The target is a DUF3060 domain-containing protein from Sphingomonas: MNNRRAFAIAAILSLAAFAGPAQANADFNGAGQQAELDCEGGAVDINGANNTLVIHGSCTRLTLQGAGNRITINLAKQASISITGADNDIRWKAAPTTKPKITSVGVGNKIYRAK

The starting design is a 68-residue minibinder: MSPKEKYEEAFKKMLAIIEKNAGKGPAKGGYSEDVADNYMPKKDAREVKKLAKEMQKQAKKINKEQQQ

Predicted complex (target, then binder):
């Protein structure tokens, strides 16, 4: 009679309806680029050199690998920053009580709260 | 080598040196706005800076090529 287990496919469609981009992940790869990004409450991954980025959207995580990048980022209440590279300059903004977890490896990276 | 190849080579070498030195040092990161870089031998720190500058130089060339 009904030997079709395709009913699971209909359930997948239902999950897609709930799966709106509650956590958007942005991936930026650039060389000498200028851009404005919106992480929409999600993570952003950046790779490259000489990029100048302004990142909006209350980001939960910034991951950067590269050299000579300048980033201004708006962080979520619970957020982390992980930098690997050299001569990167990261200014972050957040609500007054926010204490992001910050990891920096490399040489000459600056990570500081913007006023 | 092309600018893209020089860029990728410098990037790979820089990350390799940083990774080799990761976790060496008295402080563990992750808790302050005043971030301490990992400890790195002077020779390695100089090489990382050199590779970073090369990567940045090649990034400028790549950007110009894309704009023609």

The site is a stretch of target strands and loops rich in glycine and alanine, running from Ala31 past Ala49, Gly66 and Gly85 to Val107. The binder covers it with two helices and the loop between them. Every structure and outcome here is computed, not measured.

Problem. True or false: relative to the starting baseline, I18T, D37Y and N38Y together are predicted to favor binding.

Solution. False; predicted binding is about the same, so the baseline stays. Binder Thr18, in the first helix, keeps touching target Val105. In the loop, the tyrosines give up hydrogen bonds to target Gly106 and Gly108, but binder Ala36 and Tyr38 pair backbones with target Ser104, perhaps compensating.

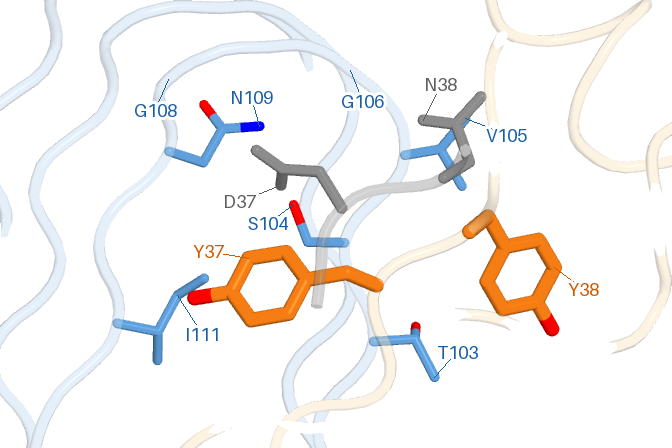
D37Y and N38Y near target Ser104, Val105 and Gly106, with old side chains gray, new ones orange and target residues blue. The close-ups each come from a single predicted structure, whose polar contacts are dashed; a bond that most other predictions lack is treated as absent in the text.

Problem. Should the mutant with F11Y, A45L and K49E be considered a downgrade from the baseline?

Solution. Yes, a large predicted downgrade, with no reliable pose. In the baseline, binder Phe11 rests on target Gln65 and Gly66, while Ala45, in the second helix, only grazes target Val107. Binder Lys49 forms a salt bridge with target Asp87, so glutamate there probably turns attraction into repulsion.

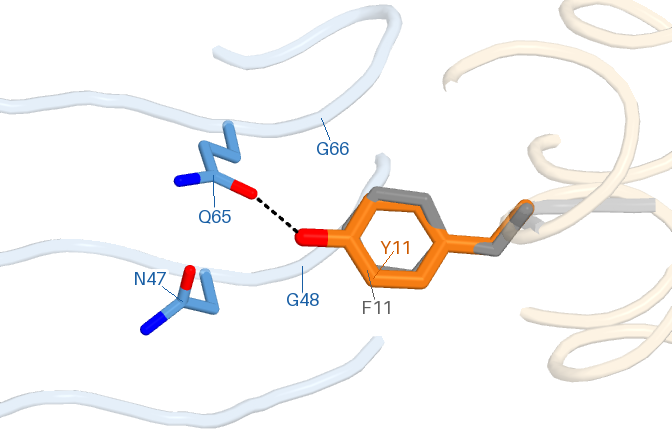
F11Y beside target Gly48, Gln65 and Gly66.

Problem. What is the expected affinity change for Y7D, A59R and K60S?

Solution. A large predicted decrease, and the model cannot place the binder confidently. Binder Tyr7 and Ala59, on different helices, both lie against target Ala31 and Ala49. Charged side chains may suit this nonpolar patch poorly. Binder Lys60 has little to lose, only brushing target Asn50.

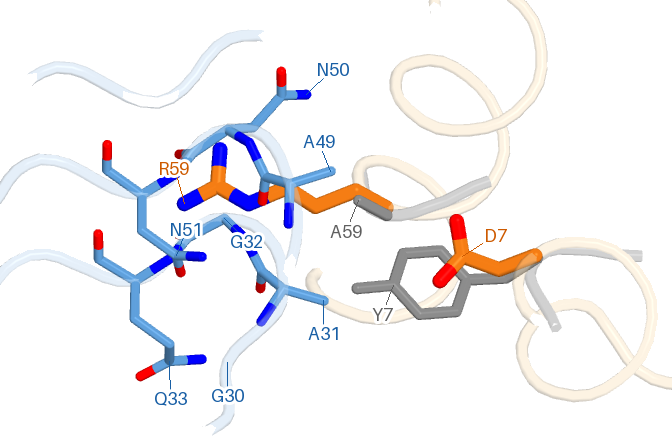
A59R and Y7D, overlaid on the baseline pose, near target Ala31 and Ala49.

Problem. Make a call on M14N, M55T and A59Y: keep, cut or indifferent?

Solution. Cut; predicted binding worsens sharply and no dependable pose emerges. Binder Met14 covers target Gly66, and Met55 covers target Gly48 and Ala49. Glycine has no side chain, so shorter, polar replacements may fail to reach this surface. Tyrosine could also crowd the space that binder Ala59 fills.

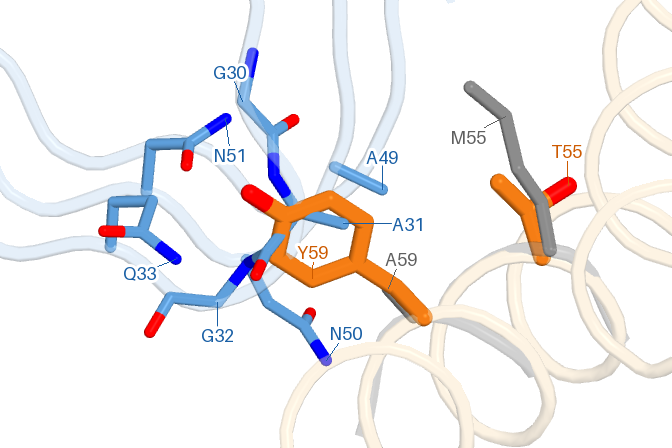
A59Y and M55T, overlaid on the baseline pose, near target Ala31, Ala49 and Asn50.

Problem. Would Y7L, G30E and K49D be a gain or a loss for binding?

Solution. A predicted loss. Binder Leu7 hardly reaches the alanines beneath it and lacks tyrosine's hydrogen bonds to the target backbone. Binder Glu30 loses glycine's backbone pairing with target Ile102. Binder Asp49 puts a negative charge beside target Asp87, where the salt bridge was. Any of these could contribute.

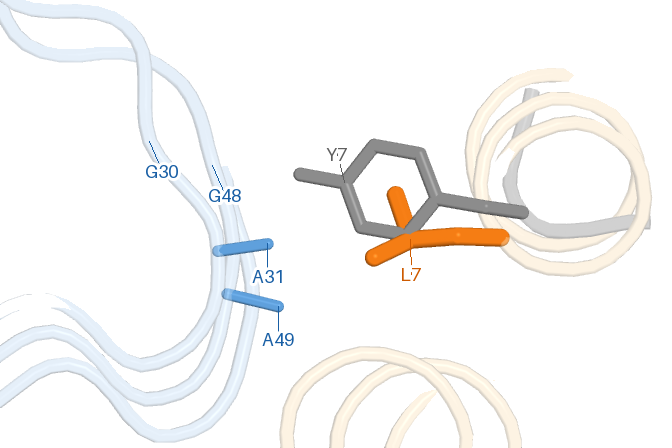
Y7L beside target Gly30, Ala31 and Ala49.

Problem. What verdict would you give F11Y, L15G and A45V?

Solution. Unfavorable; predicted binding falls steeply, leaving no trustworthy pose. Binder Leu15 and Ala45 scarcely meet the target, but glycine may destabilize the first helix. F11Y has now appeared in two poor mutants, so its added hydroxyl may fit badly near target Gln65 and Gly66, though neither mutant isolates it.

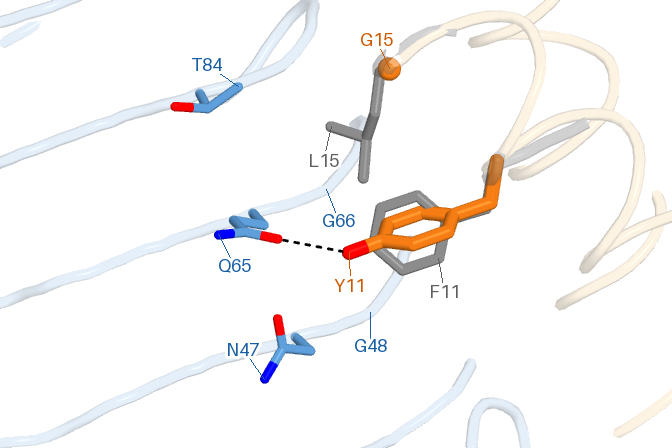
F11Y and L15G near target Gln65, Gly66 and Thr84.

Problem. True or false: E33I, N38T and Q66E are predicted to favor binding over the baseline.

Solution. True, and this mutant becomes the baseline. Binder Thr38 retains asparagine's hydrogen bonding to target Gly106 and adds backbone pairing and packing there. Binder residue 33 moves from target Trp92 to Tyr112, and Glu66 turns a glancing contact with target Gln33 into a hydrogen bond. Together these seem to outweigh lost contacts with target Ile102 and Ser104.

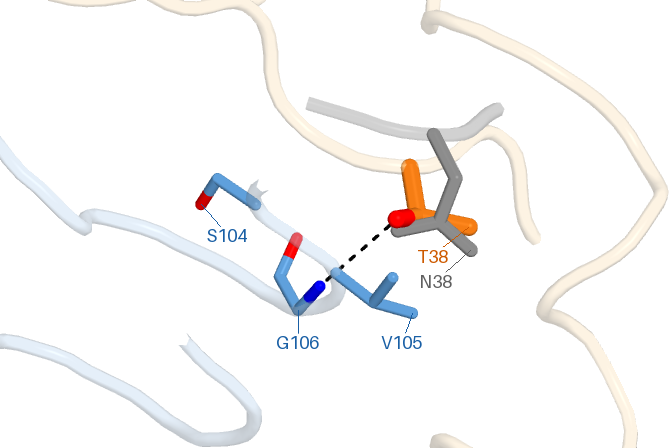
N38T beside target Ser104, Val105 and Gly106.

Problem. Is the mutant with Y7F, M14E and I62V a downgrade from the baseline?

Solution. Yes, a severe one in the prediction, without a credible pose. Phenylalanine lacks the hydroxyl that binder Tyr7 can offer the target backbone, and valine shortens the side chain resting on target Ala31. M14E brings a charge against target Gly66 and Ala67, probably costly where nothing balances it.

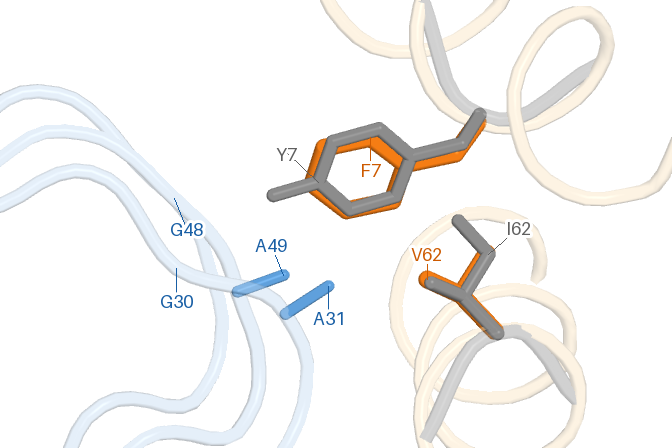
Y7F and I62V, overlaid on the baseline pose, near target Gly30, Ala31 and Ala49.

Problem. How is affinity expected to change with L15S, K49S and M55I?

Solution. It is predicted to drop a long way. Binder Ser15 lets go of target Gln65, and Ile55 shifts from target Gly48 and Ala49 to Ala67. Binder Ser49 forfeits the salt bridge with target Asp87 and most contact with Val107, hinting that removing repulsion alone may not replace lysine.

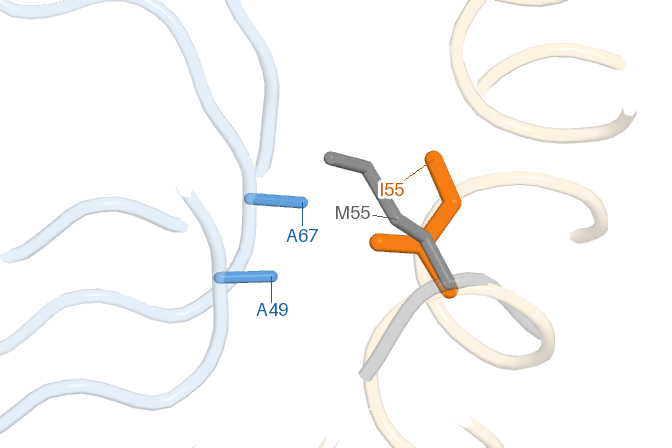
M55I near target Ala49 and Ala67, with the old binder overlaid on the new pose.

Problem. What is your call on I33S, K49D and Q56D: keep, cut or indifferent?

Solution. Cut; predicted binding is far weaker and the pose is unresolved. Serine removes the bulk that binder Ile33 sets against target Tyr112. One new aspartate replaces the partner of target Asp87, and the other replaces binder Gln56 over nearby target Ala67 and Gly68, plausibly compounding the repulsion.

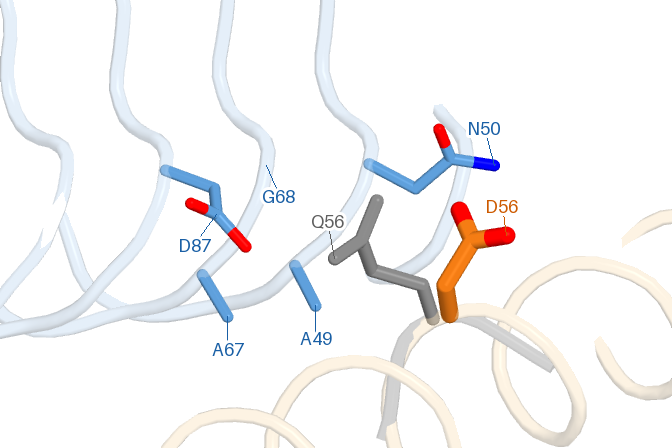
Q56D, overlaid on the baseline pose, near target Ala67, Gly68 and Asp87.

Problem. Would F11W, A36G and Q56I bring a gain or a loss?

Solution. A predicted gain, making this mutant the baseline. Binder Trp11 keeps target Gln65 and Gly66 and extends to Thr84 and Gly85; a broad ring plausibly suits such flat ground. Binder Ile56 trades target Ala67 for Asn50 while holding Gly68, and residue 36 still only skims target Ser104. The pose shifts, bringing binder Met14 onto target Gly85 and Ala86 and costing Tyr7 its hydrogen bonds. No single edit can claim the gain.

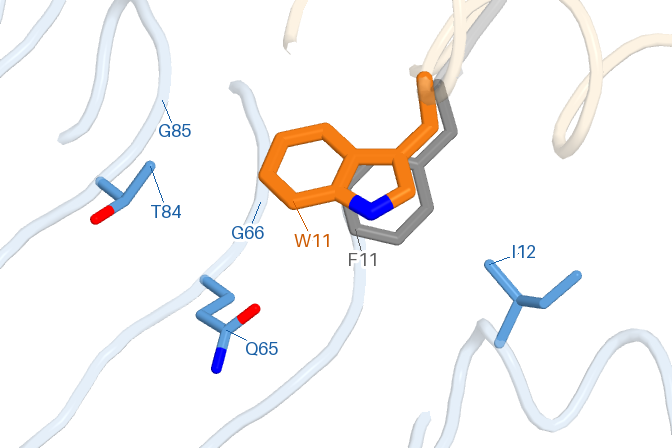
F11W near target Gln65, Gly66, Thr84 and Gly85, with the old binder overlaid on the new pose.

Problem. What is your verdict on I18Q, M55A and E66S?

Solution. Unfavorable; predicted binding plunges and no convincing pose remains. Binder Ile18 covers target Gly85, Val105 and Gly106, while Met55 now covers target Gly66 and Ala67. Glutamine and alanine probably leave those patches poorly packed. Binder Glu66 is only marginally in contact in this baseline.

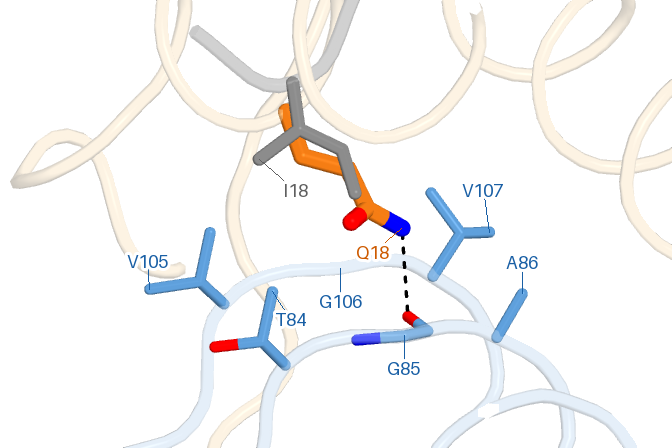
I18Q beside target Gly85, Val105 and Gly106.

Problem. True or false: E8Y, I18V and T38V are predicted to improve on the baseline.

Solution. False; predicted binding is much worse, and the pose moves. Binder residue 8 stays clear of the target, and Val18 swaps target Gly85 for Thr84. Binder Val38 resembles threonine in shape but has no hydroxyl, and hydrogen bonding to target Gly106 disappears. That may matter, especially without the replacement backbone pairing seen with Tyr38.

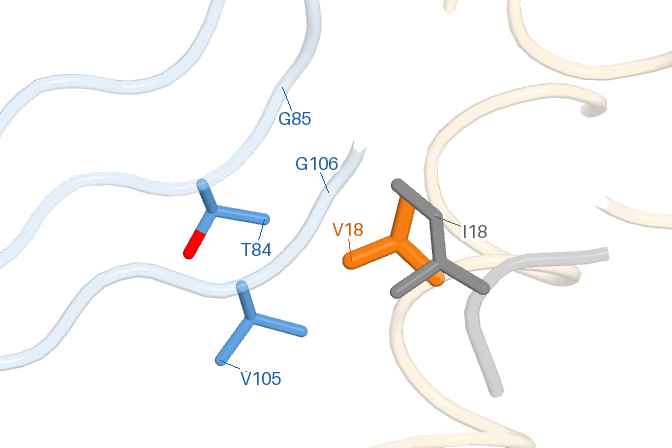
I18V beside target Thr84, Gly85, Val105 and Gly106.

Problem. Should K4Y, W11H and I56Q count as a downgrade?

Solution. Yes, a major predicted downgrade, with a shifted pose. Binder residue 4 makes no lasting contact either way. Restored binder Gln56 touches target Asn50, Ala67 and Gly68, and gains a backbone hydrogen bond. The likelier cause is binder His11, whose smaller, polar ring abandons target Thr84 and Gly85 and hardly meets Gln65 and Gly66.

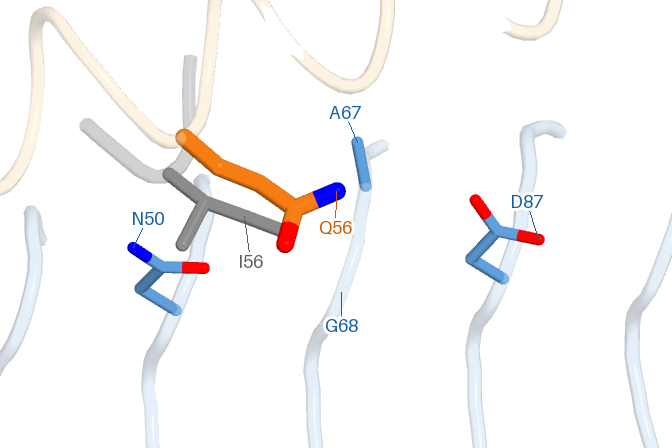
I56Q near target Asn50, Ala67 and Gly68.

Problem. What affinity change is expected from Y7L, M14L and D37T?

Solution. None to speak of in the prediction, so the baseline stands. Binder Leu14 keeps nonpolar contact with target Gly85, though not Ala86. Binder Leu7 loosens from target Gly48 and Ala49, and Thr37 loses aspartate's hydrogen bond to target Gly108. These contacts appear dispensable in this pose.

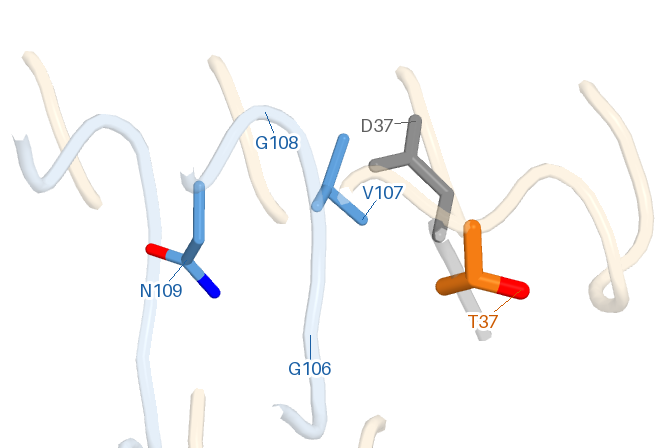
D37T near target Gly106, Val107 and Gly108.

Problem. Keep, cut or indifferent: what is the call on K4I, I56L and E66F?

Solution. Cut; predicted binding worsens greatly. Binder Ile4 and Phe66 make no persistent target contact, while Leu56 keeps target Asn50 and Gly68 and adds Ala49. Binder Lys60 and Asn63 lose their packing on target Asn50 and Gly32, but the contacts do not explain so large a drop.

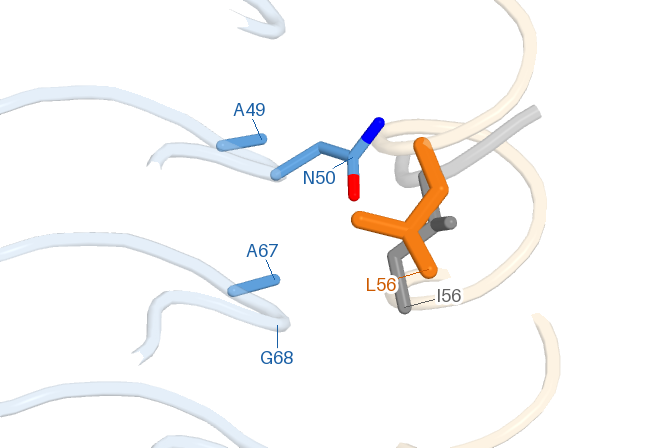
I56L beside target Ala49, Asn50 and Gly68.

The best design carries F11W, E33I, A36G, N38T, Q56I and Q66E. It has a confidently modelled interface and is predicted to bind far better than the start: MSPKEKYEEAWKKMLAIIEKNAGKGPAKGGYSIDVGDTYMPKKDAREVKKLAKEMIKQAKKINKEEQQ

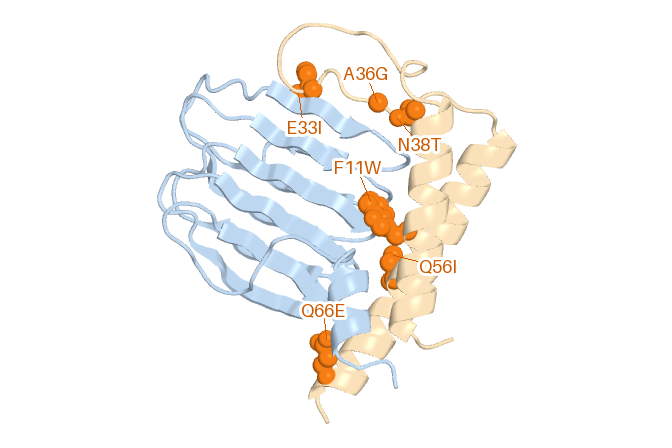
The final complex, with the target pale blue, the binder pale orange and side chains that differ from the start as orange spheres.

Because edits came in groups, each preference is an inference. The predictions favor broad nonpolar cover for this target's flat surface: tryptophan at binder position 11, methionine or leucine at 14, isoleucine at 18 and 56, methionine at 55 and a small alanine at 59. They also favor Thr38 hydrogen-bonding to target Gly106, and Lys49 pairing with target Asp87. Binder positions 7 and 37 allow some latitude.

The predictions disfavor acidic residues at binder positions 49 and 56, polar ones at 14, tyrosine or histidine at 11, shorter side chains at 55 and bulky ones at 59. Even conservative swaps, such as T38V and I56L, appear in mutants predicted to bind much worse.